Side-chain swaps in a nanobody against a bacterial repeat protein

The target is a bacterial repeat protein of the TIGR04076 family, possibly a single domain of it. The binder is a nanobody of 117 residues.

Target sequence: MKKKNVTIILRERRGACACHRGHQVGDRFDYASERGKLCPLAMHVAFPYIDIIRYGGEAPRVRDGRILFSCPDPDVLNIFELVPEEQPDDQE

Starting nanobody: QVQLVESGGGLVQSGDSLRLSCTASGRTFGINIMGWYRQAPGKRRELVADISSEGNPFYADSVKGRFTISRDNTKDTVYLQMNSLKPEDTAVYYCNARDNERRLNYWGKGTQVTVSS

A model of the two together, with the target as the first chain:
């Protein structure tokens, strides 16, 4: 079974406190190669959604066209987007 | 299929401005996110800015305050106004259009932006 990759993008920080891992809005993480760079708490929240997407399941929690989740730190509230990779080859 | 055509790239000096545009054509129904990514040599492609069909924009921290994204839904066109350009903005800029509900993700061929000091 070919697993699809997912890109994780930090879209917004709604909380007052900076992320302990130093994540900044605009940061991106390639799940397949960079999952260790994402905050473990954020990864814990993300993992079930990412696995559903990677194994071809329906995209959960689409809002305004985006698949979103938040980190669980109530003082930080980083809002992440999941972008499933069905990128075309360099030619369509 | 959706085809994305970028324009507006080029060679400019540090501090200059450029405006990129990208028009989607073909089966554009369902596209709800349009935006721009960039890739410098030896680096991975990174998000610069995107905007939803409702007009809600997002900016990477590195460009916030300098770049402005906007969208004309009647023309299926997204614009990126790039002000106060820096050499580190040098990259190929790729237009992106997405429909996350249907898991459709389209990319343009890219347009080179080069900022000399």
């Amino acid at each position: 079974m070919k697993k699809k990759n997912v890109t994780i993008i930090l879209r917004e920080r709604r909380g007052a406190c900076a992320c302990h891992r130093g994540h900044q809005v605009g940061d991106r993480f390639d799940y397949a190669s960079e999952r260790g760079k994402l905050c473990p708490l954020a990864m814990h929240v993300a993992f079930p959604y990412i696995d559903i997407i990677r194994y071809g399941g329906e995209a959960p929690r689409v809002r305004d066209g985006r698949i979103l989740f938040s980190c669980p730190d109530p003082d930080v509230l980083n809002i992440f987007e999941l972008v499933p990779e069905e990128q075309p080859d360099d030619q369509e | 299929q959706v085809q994305l055509v970028e324009s507006g790239g080029g060679l400019v000096q540090s501090g200059d401005s450029l405006r990129l545009s990208c028009t989607a054509s073909g089966r554009t129904f369902g596209i709800n996110i349009m935006g721009w990514y960039r890739q410098a040599p030896g680096k991975r492609r990174e998000l610069v800015a995107d905007i939803s069909s409702e007009g809600n924009p997002f900016y990477a921290d590195s460009v916030k305050g300098r770049f402005t994204i906007s969208r004309d839904n009647t023309k299926d066109t997204v614009y990126l106004q790039m002000n106060s350009l820096k050499p580190e903005d040098t990259a190929v800029y790729y237009c992106n259009a997405r429909d996350n509900e249907r898991r459709l993700n389209y990319w343009g061929k890219g347009t080179q932006v080069t900022v000399s000091s």

The site spans target strands carrying Arg11, Glu81, Val83 and Pro84, a helix carrying Ile53, and loops that include Gly56 to Pro60 and Asp64 to Arg66. Numbering is sequential along each chain and follows no antibody scheme. Every structure and binding effect described here is computed, and none is measured. Each design is built on the best so far, called the template, and compared with it. Swapped residues always belong to the nanobody.

1. Asn100→Trp changes a CDR3 residue that hydrogen-bonds to the backbone of target Gly65 and rests against Ile67. The predicted grip on the target loosens, and the starting nanobody remains the template. The variant cannot be placed reliably, so its contacts are unknown. A bulky indole may be a poor substitute for a small amide so near the target's backbone.

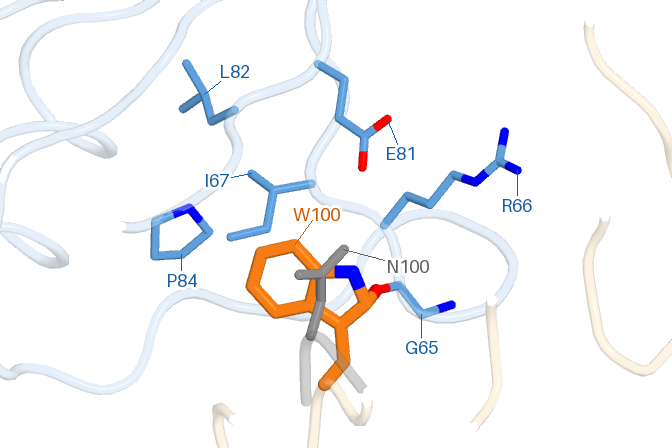
Asn100→Trp near target Gly65, Arg66 and Ile67, with the old side chain gray, the new one orange and target residues blue. The close-ups each come from a single predicted structure, whose polar contacts are dashed; only those that persist from model to model count as bonds in the text.

2. Asn32→Leu in CDR1 comes with Ile51→Val, Asn56→Glu and Phe58→Ile in CDR2. Asn32 lies against target Gly65, Ile51 grazes Arg66, Asn56 hydrogen-bonds to Asp64, and Phe58 leans on Arg11. The modelled complex is likely looser than the template's, and the swaps are dropped. No dependable binding mode emerges. Glu56 would bring a negative charge toward target Asp64, though any of the four could be responsible.

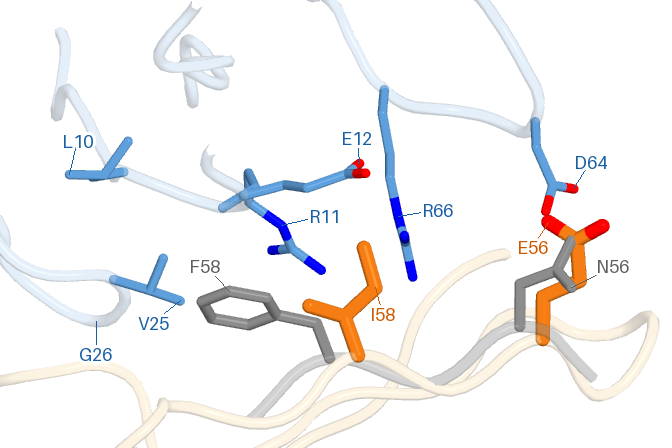
Phe58→Ile and Asn56→Glu beside target Arg11, Asp64 and Arg66.

3. This design combines Asp50→Val, Ile51→Val, Arg103→Val and Asn105→Val. In CDR2, Asp50 forms salt bridges with target Arg11 and Arg66, and Ile51 brushes Arg66. In CDR3, Arg103 hydrogen-bonds to the backbone of target Gly56 and Gly57, while Asn105 skims Pro84 and Glu86. Against the template, predicted binding is judged worse, so nothing is kept. The variant's position is uncertain, but valine can supply neither the salt bridges nor side-chain hydrogen bonds.

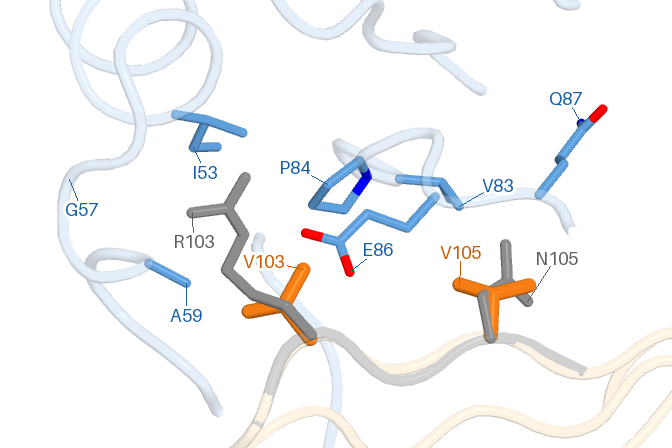
Arg103→Val and Asn105→Val, overlaid on the template's pose, near target Gly57, Pro84 and Glu86.

4. Asp50→Pro and Glu54→Arg alter CDR2, and Arg98→Tyr and Tyr106→Trp alter CDR3. Asp50 pairs with the two target arginines, Glu54 sits against Asp64, and Arg98 pairs with Glu81 and touches Val83. Tyr106 has no lasting contact. The computed outcome is a binder likely looser than the template, which stays. No trustworthy structure results. Removing the salt bridges of both Asp50 and Arg98 may outweigh any benefit of a positive charge near target Asp64.

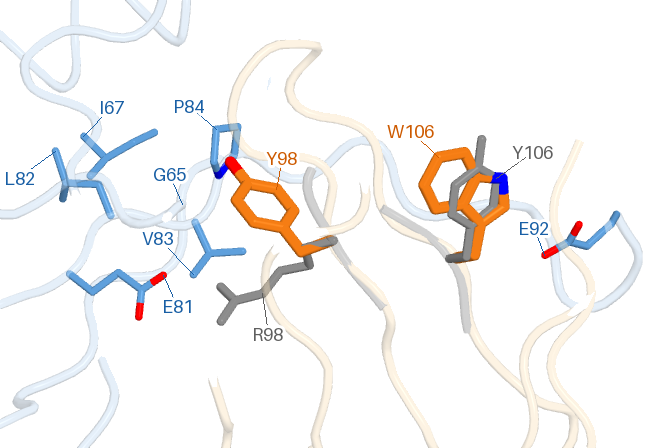
Arg98→Tyr and Tyr106→Trp, overlaid on the template's pose, with target Glu81, Val83 and Pro84.

5. Asp50→His and Ser52→Asp replace the partner of target Arg11 and Arg66, and a serine that hydrogen-bonds to target Asp64. The grip is expected to weaken, and both swaps are set aside. Although the new contacts are unresolved, the chemistry suggests a double mismatch: an acid leaves the arginines, and another arrives beside an aspartate.

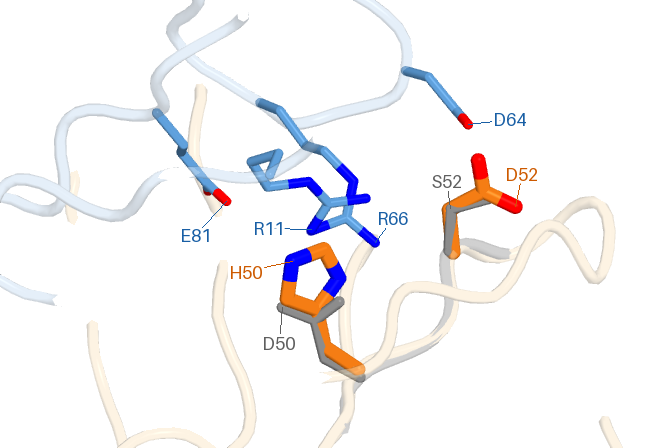
Asp50→His and Ser52→Asp, overlaid on the template's pose, near target Arg11, Asp64 and Arg66.

6. Asp50→Lys, Asn56→Trp, Asn100→Leu and Asn105→Tyr come together. Asp50 bridges the target arginines, Asn56 bonds to Asp64, Asn100 bonds to the Gly65 backbone, and Asn105 lightly meets Pro84 and Glu86. This complex is predicted to be looser, leaving the template unchanged. Its arrangement is unclear. Lysine would face two positive charges and leucine cannot replace an amide's hydrogen bond, but the effects cannot be separated.

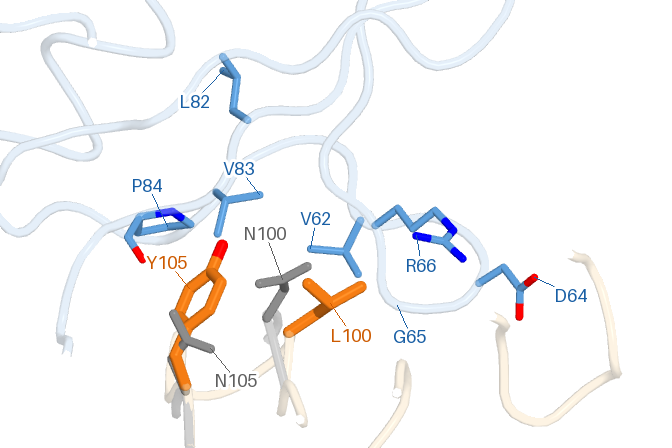
Asn100→Leu and Asn105→Tyr, overlaid on the template's pose, near target Gly65, Val83 and Pro84.

7. Arg103→Tyr and Tyr106→Gly both fall in CDR3. Arg103 bonds to the backbone of target Gly56 and Gly57 but sits near the like-charged Lys4, while Tyr106 makes no steady contact. Modelled binding is judged better, and this design becomes the template. Tyr103 nestles against target Lys4, Ile53, Gly56, Ala59 and Pro84, keeping a hydrogen bond to the Gly57 backbone. Nanobody Phe58 also gains contact with target Arg66. Gly106 stays clear of the target, so the likelier cause is a ring that fills a largely nonpolar pocket without repelling Lys4, although neither swap is tested alone.

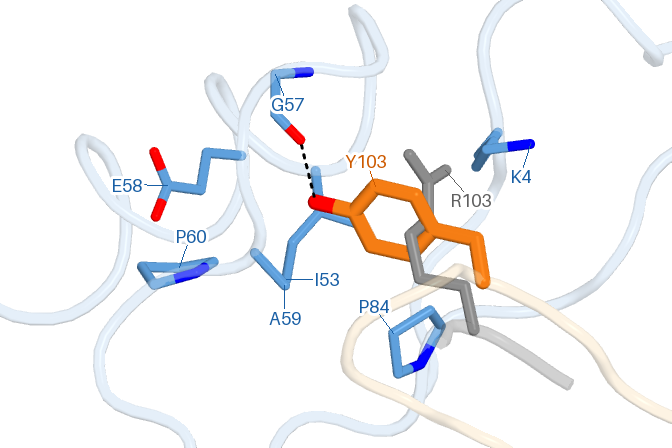
Arg103→Tyr among target Lys4, Ile53, Gly57, Ala59 and Pro84.

8. Tyr103→His changes only the ring lying in that pocket and bonding to target Gly57. The prediction is a binder likely looser than the template, so tyrosine stays. The variant has no well-defined placement. Histidine is shorter and more polar, and may neither fill the pocket nor reach the backbone.

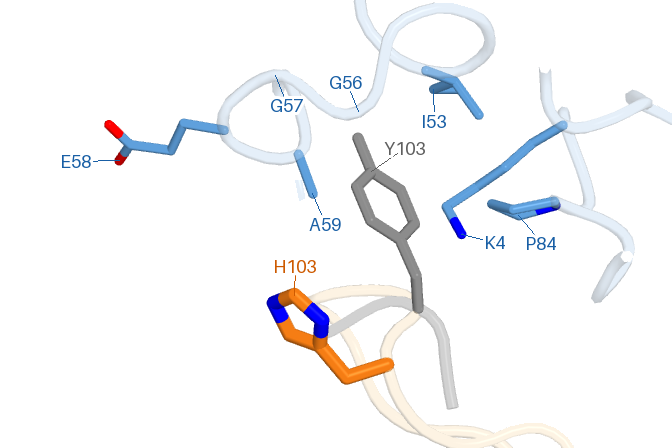
Tyr103→His, overlaid on the template's pose, among target Lys4, Ile53, Gly57 and Pro84.

9. Arg98→Leu replaces a CDR3 residue that, in the current template, only grazes target Val83. The computed grip slackens, and arginine is retained. Leu98 does settle against Val83, so the contacts do not explain the loss. Arginine pairs with target Glu81 in the starting design, and its charge may still matter.

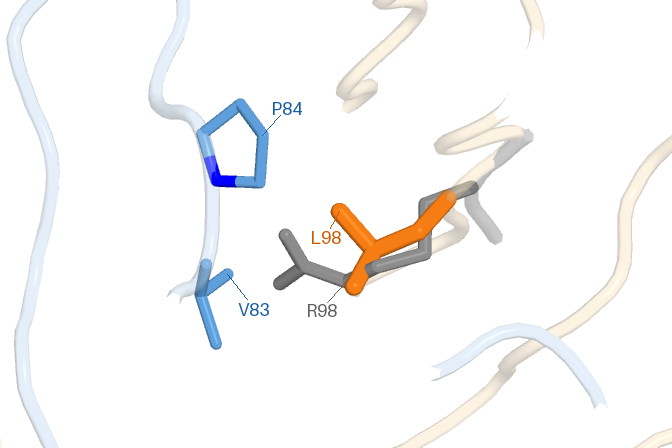
Arg98→Leu beside target Val83 and Pro84.

10. Ser53→Gly removes a CDR2 side chain at the fringe of target Asp64. The modelled complex is likely about as tight as the template's, and the swap is not adopted. Gly53 makes the same faint contact, suggesting that the serine contributes little.

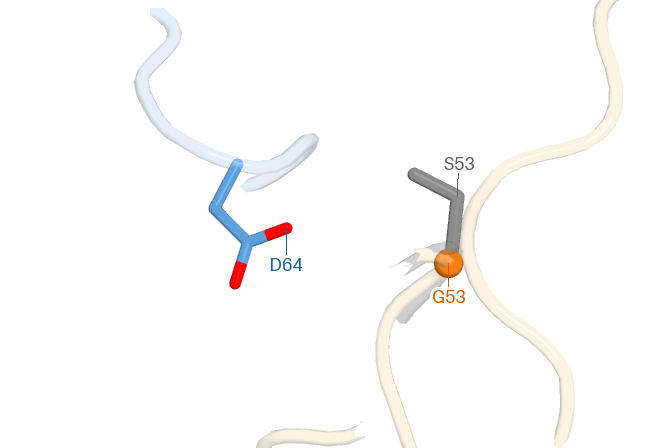
Ser53→Gly near target Asp64.

11. Phe58→Met accompanies Tyr103→Phe. Phe58 rests on target Arg11 and Arg66, while Tyr103 occupies its pocket and bonds to the Gly57 backbone. Set against the template, binding is predicted to be worse, and the pair is discarded. Met58 touches both arginines, and Phe103 keeps the ring's neighbors but loses the hydrogen bond. The missing hydroxyl is the natural suspect, though this design alone cannot show it.

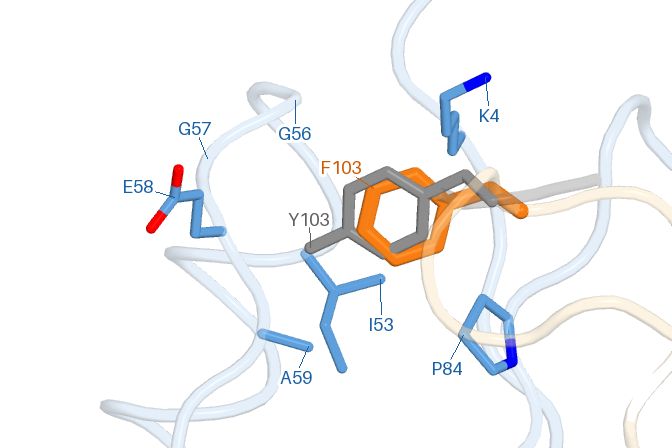
Tyr103→Phe among target Lys4, Ile53, Gly57, Ala59 and Pro84.

12. Asp50→Pro, Ser52→Phe, Phe58→Leu and Tyr103→His are made at once. Asp50 and Phe58 engage target Arg11 and Arg66, Ser52 bonds to Asp64, and Tyr103 fills its pocket. The computed result is a binder likely far looser than the template, and none is carried forward. No reliable structure is available. His103 is already unfavorable alone, and losing the polar groups at 50 and 52 plausibly adds to the cost.

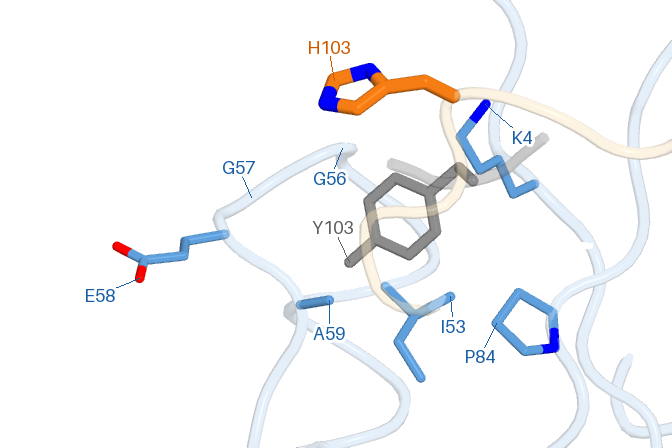
Tyr103→His, overlaid on the template's pose, near target Lys4, Gly57 and Ala59.

13. Ile33→Glu alters a CDR1 residue lying against target Gly65 and Arg66. The predicted grip loosens sharply, so isoleucine stays. Where the variant sits is uncertain. A nearby arginine might seem to invite an acid, but this spot probably needs nonpolar packing, and target Asp64 and Glu81 could repel a glutamate.

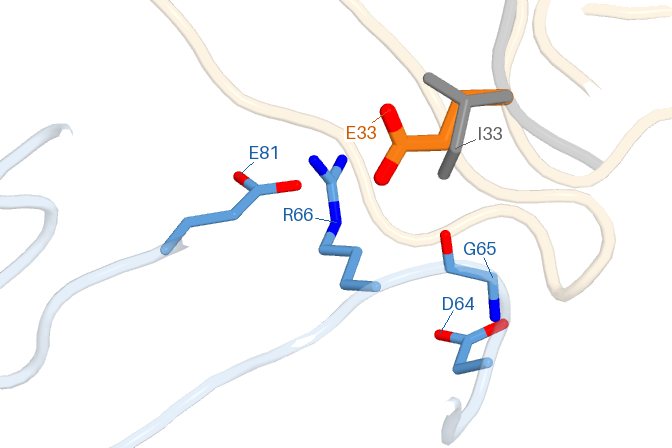
Ile33→Glu, overlaid on the template's pose, near target Asp64, Gly65, Arg66 and Glu81.

14. Phe58→Met is now made alone, at the CDR2 position resting on target Arg11 and Arg66. The modelled complex is likely tighter than the template's, and this design takes its place. Met58 touches the same arginines, so the contacts offer no clear explanation, though a flexible, unbranched chain may fit them more closely. The result also points to Tyr103→Phe as the cause of the loss in design 11.

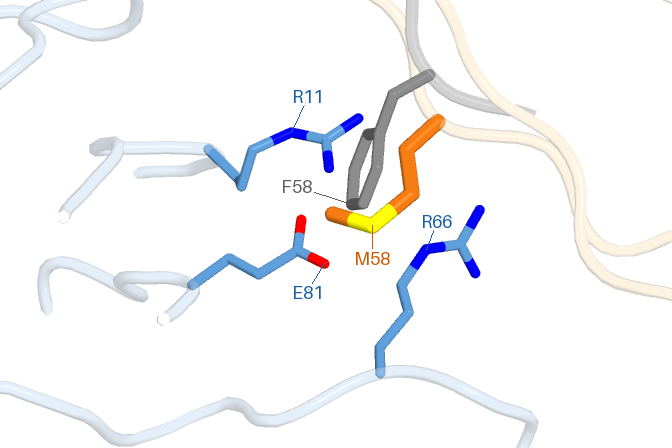
Phe58→Met beside target Arg11, Arg66 and Glu81.

15. This design carries Asp50→Ser, Met58→Ile, Tyr59→Arg and Tyr103→Phe. Asp50 and Met58 engage the target arginines, and Tyr59 brushes Arg11. Tyr103 now bonds to the backbone of both target Gly57 and Ala59. Predicted binding is judged much worse, and the template stands. The new contacts cannot be trusted, but removing both the acid at 50 and the hydroxyl at 103 probably weakens two separate anchors.

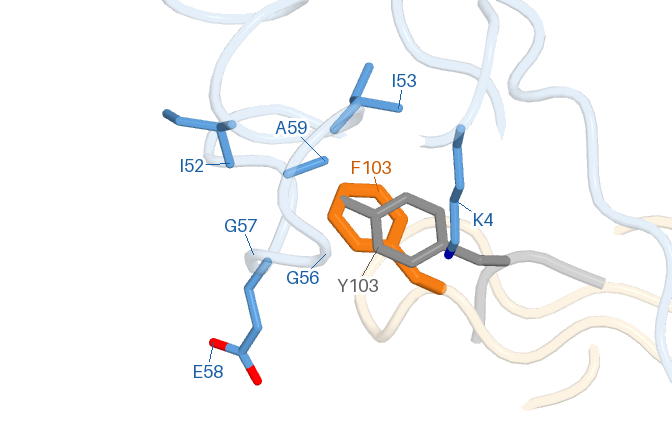
Tyr103→Phe among target Lys4, Ile53, Gly57 and Ala59.

16. Ile51→Ser and Glu54→Tyr in CDR2 join Asn100→Gly and Leu104→Phe in CDR3. Ile51 and Leu104 graze target Arg66 and Glu86 respectively, Glu54 lies against Asp64, and Asn100 bonds to the Gly65 backbone. The binder is expected to be far looser than the template, and the swaps are dropped. It finds no convincing placement. Losing the Asn100 amide may contribute, as may disturbing the nanobody's own packing at Ile51.

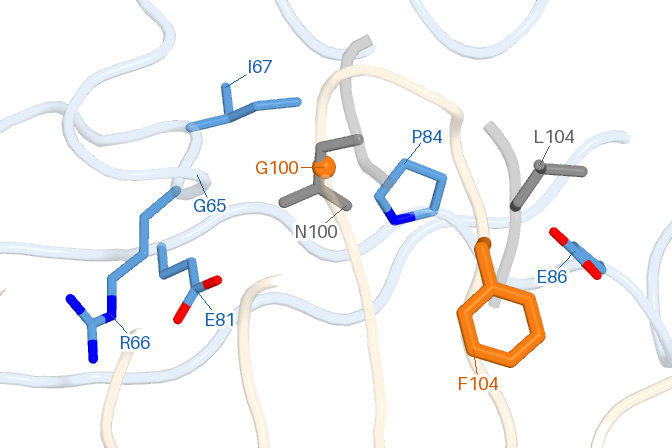
Asn100→Gly and Leu104→Phe near target Gly65, Ile67, Pro84 and Glu86.

17. Ser53→Arg and Tyr59→Leu in CDR2 come with Glu101→Lys and Gly106→Tyr in CDR3. Tyr59 skims target Arg11 and Glu101 rests on Val62, while the other two make no steady contact. The predicted grip tightens, and all four enter the template, restoring the original Tyr106. Contacts at the swapped positions are unchanged. Elsewhere, framework Tyr37 gains a hydrogen bond to target Glu86 and Met58 a backbone hydrogen bond to Arg11, while Leu47 leaves target Ile9. A subtle repositioning, or added positive charge near an acid-rich part of the target, may be responsible, but no single swap can be credited.

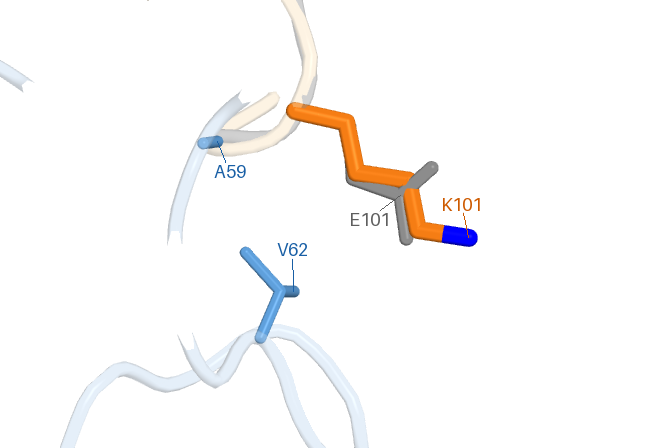
Glu101→Lys near target Ala59 and Val62.

18. Tyr103→Ile is paired with Asn105→Arg. Tyr103 fills its pocket, and Asn105 now hydrogen-bonds to the backbone of target Pro84 and Glu85. The modelled complex is likely much looser than the template's, and neither swap is kept. Ile103 reaches only target Lys4 and Pro84 and loses both hydrogen bonds. Arg105 keeps the Glu85 bond and touches Glu86, but sits near the like-charged Lys4. Nanobody Tyr37 also loses its hydrogen bond to target Glu86, Arg44 its salt bridge to Glu34, and Asp50 its backbone bond to Arg66. An underfilled pocket and charge repulsion may together unsettle the interface.

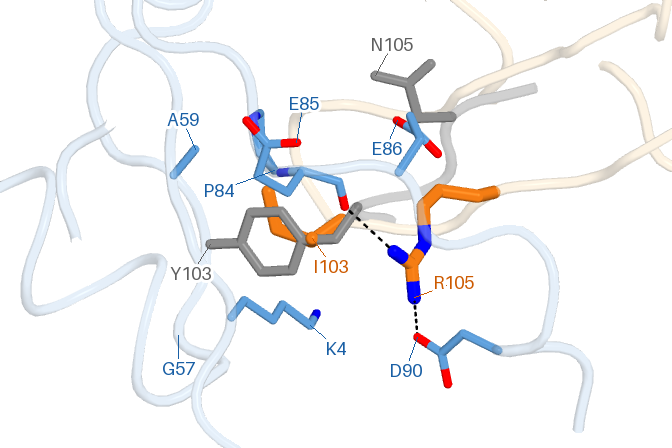
Tyr103→Ile and Asn105→Arg near target Lys4, Gly57, Pro84, Glu85 and Glu86.

Design 17 is the best overall, with a confidently modelled interface and predicted binding far better than at the start. It carries Ser53→Arg, Phe58→Met, Tyr59→Leu, Glu101→Lys and Arg103→Tyr.

Final nanobody: QVQLVESGGGLVQSGDSLRLSCTASGRTFGINIMGWYRQAPGKRRELVADISREGNPMLADSVKGRFTISRDNTKDTVYLQMNSLKPEDTAVYYCNARDNKRYLNYWGKGTQVTVSS

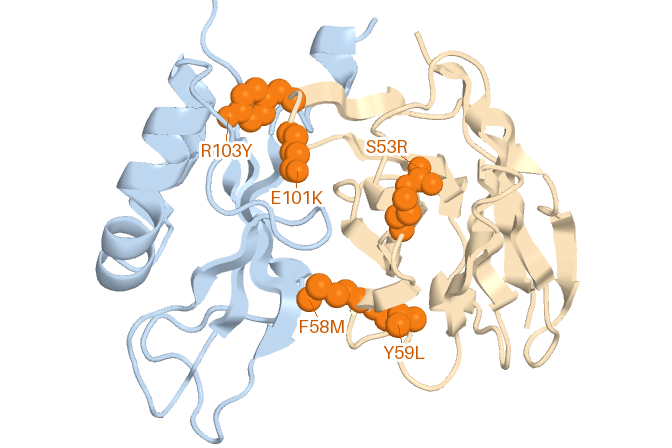
The whole final complex, with the target pale blue, the nanobody pale orange and side chains that differ from the start as orange spheres.

The predictions favor tyrosine at nanobody position 103, with its ring against target Lys4, Ile53, Gly56, Ala59 and Pro84 and its hydroxyl probably bonding to the loop backbone. Target Arg11 and Arg66 appear to want an acid at 50 and methionine over phenylalanine at 58. Every design lacking Asp50 fares worse in the models, although each carries other swaps too.

Along the target loop from Asp64 to Arg66, the predictions favor nonpolar Ile33 and small hydrogen-bonding side chains: Asn100 and, less certainly, Ser52 and Asn56. Arg98 near target Glu81 is preferred to leucine, while Tyr37 and Asn105 hold the stretch from target Pro84 to Glu86. Position 53 appears tolerant. The models argue against an acid at 33, tryptophan at 100, and a smaller or hydroxyl-free residue at 103. More tentatively, they discourage new acids facing target Asp64 and positive charges near target Lys4.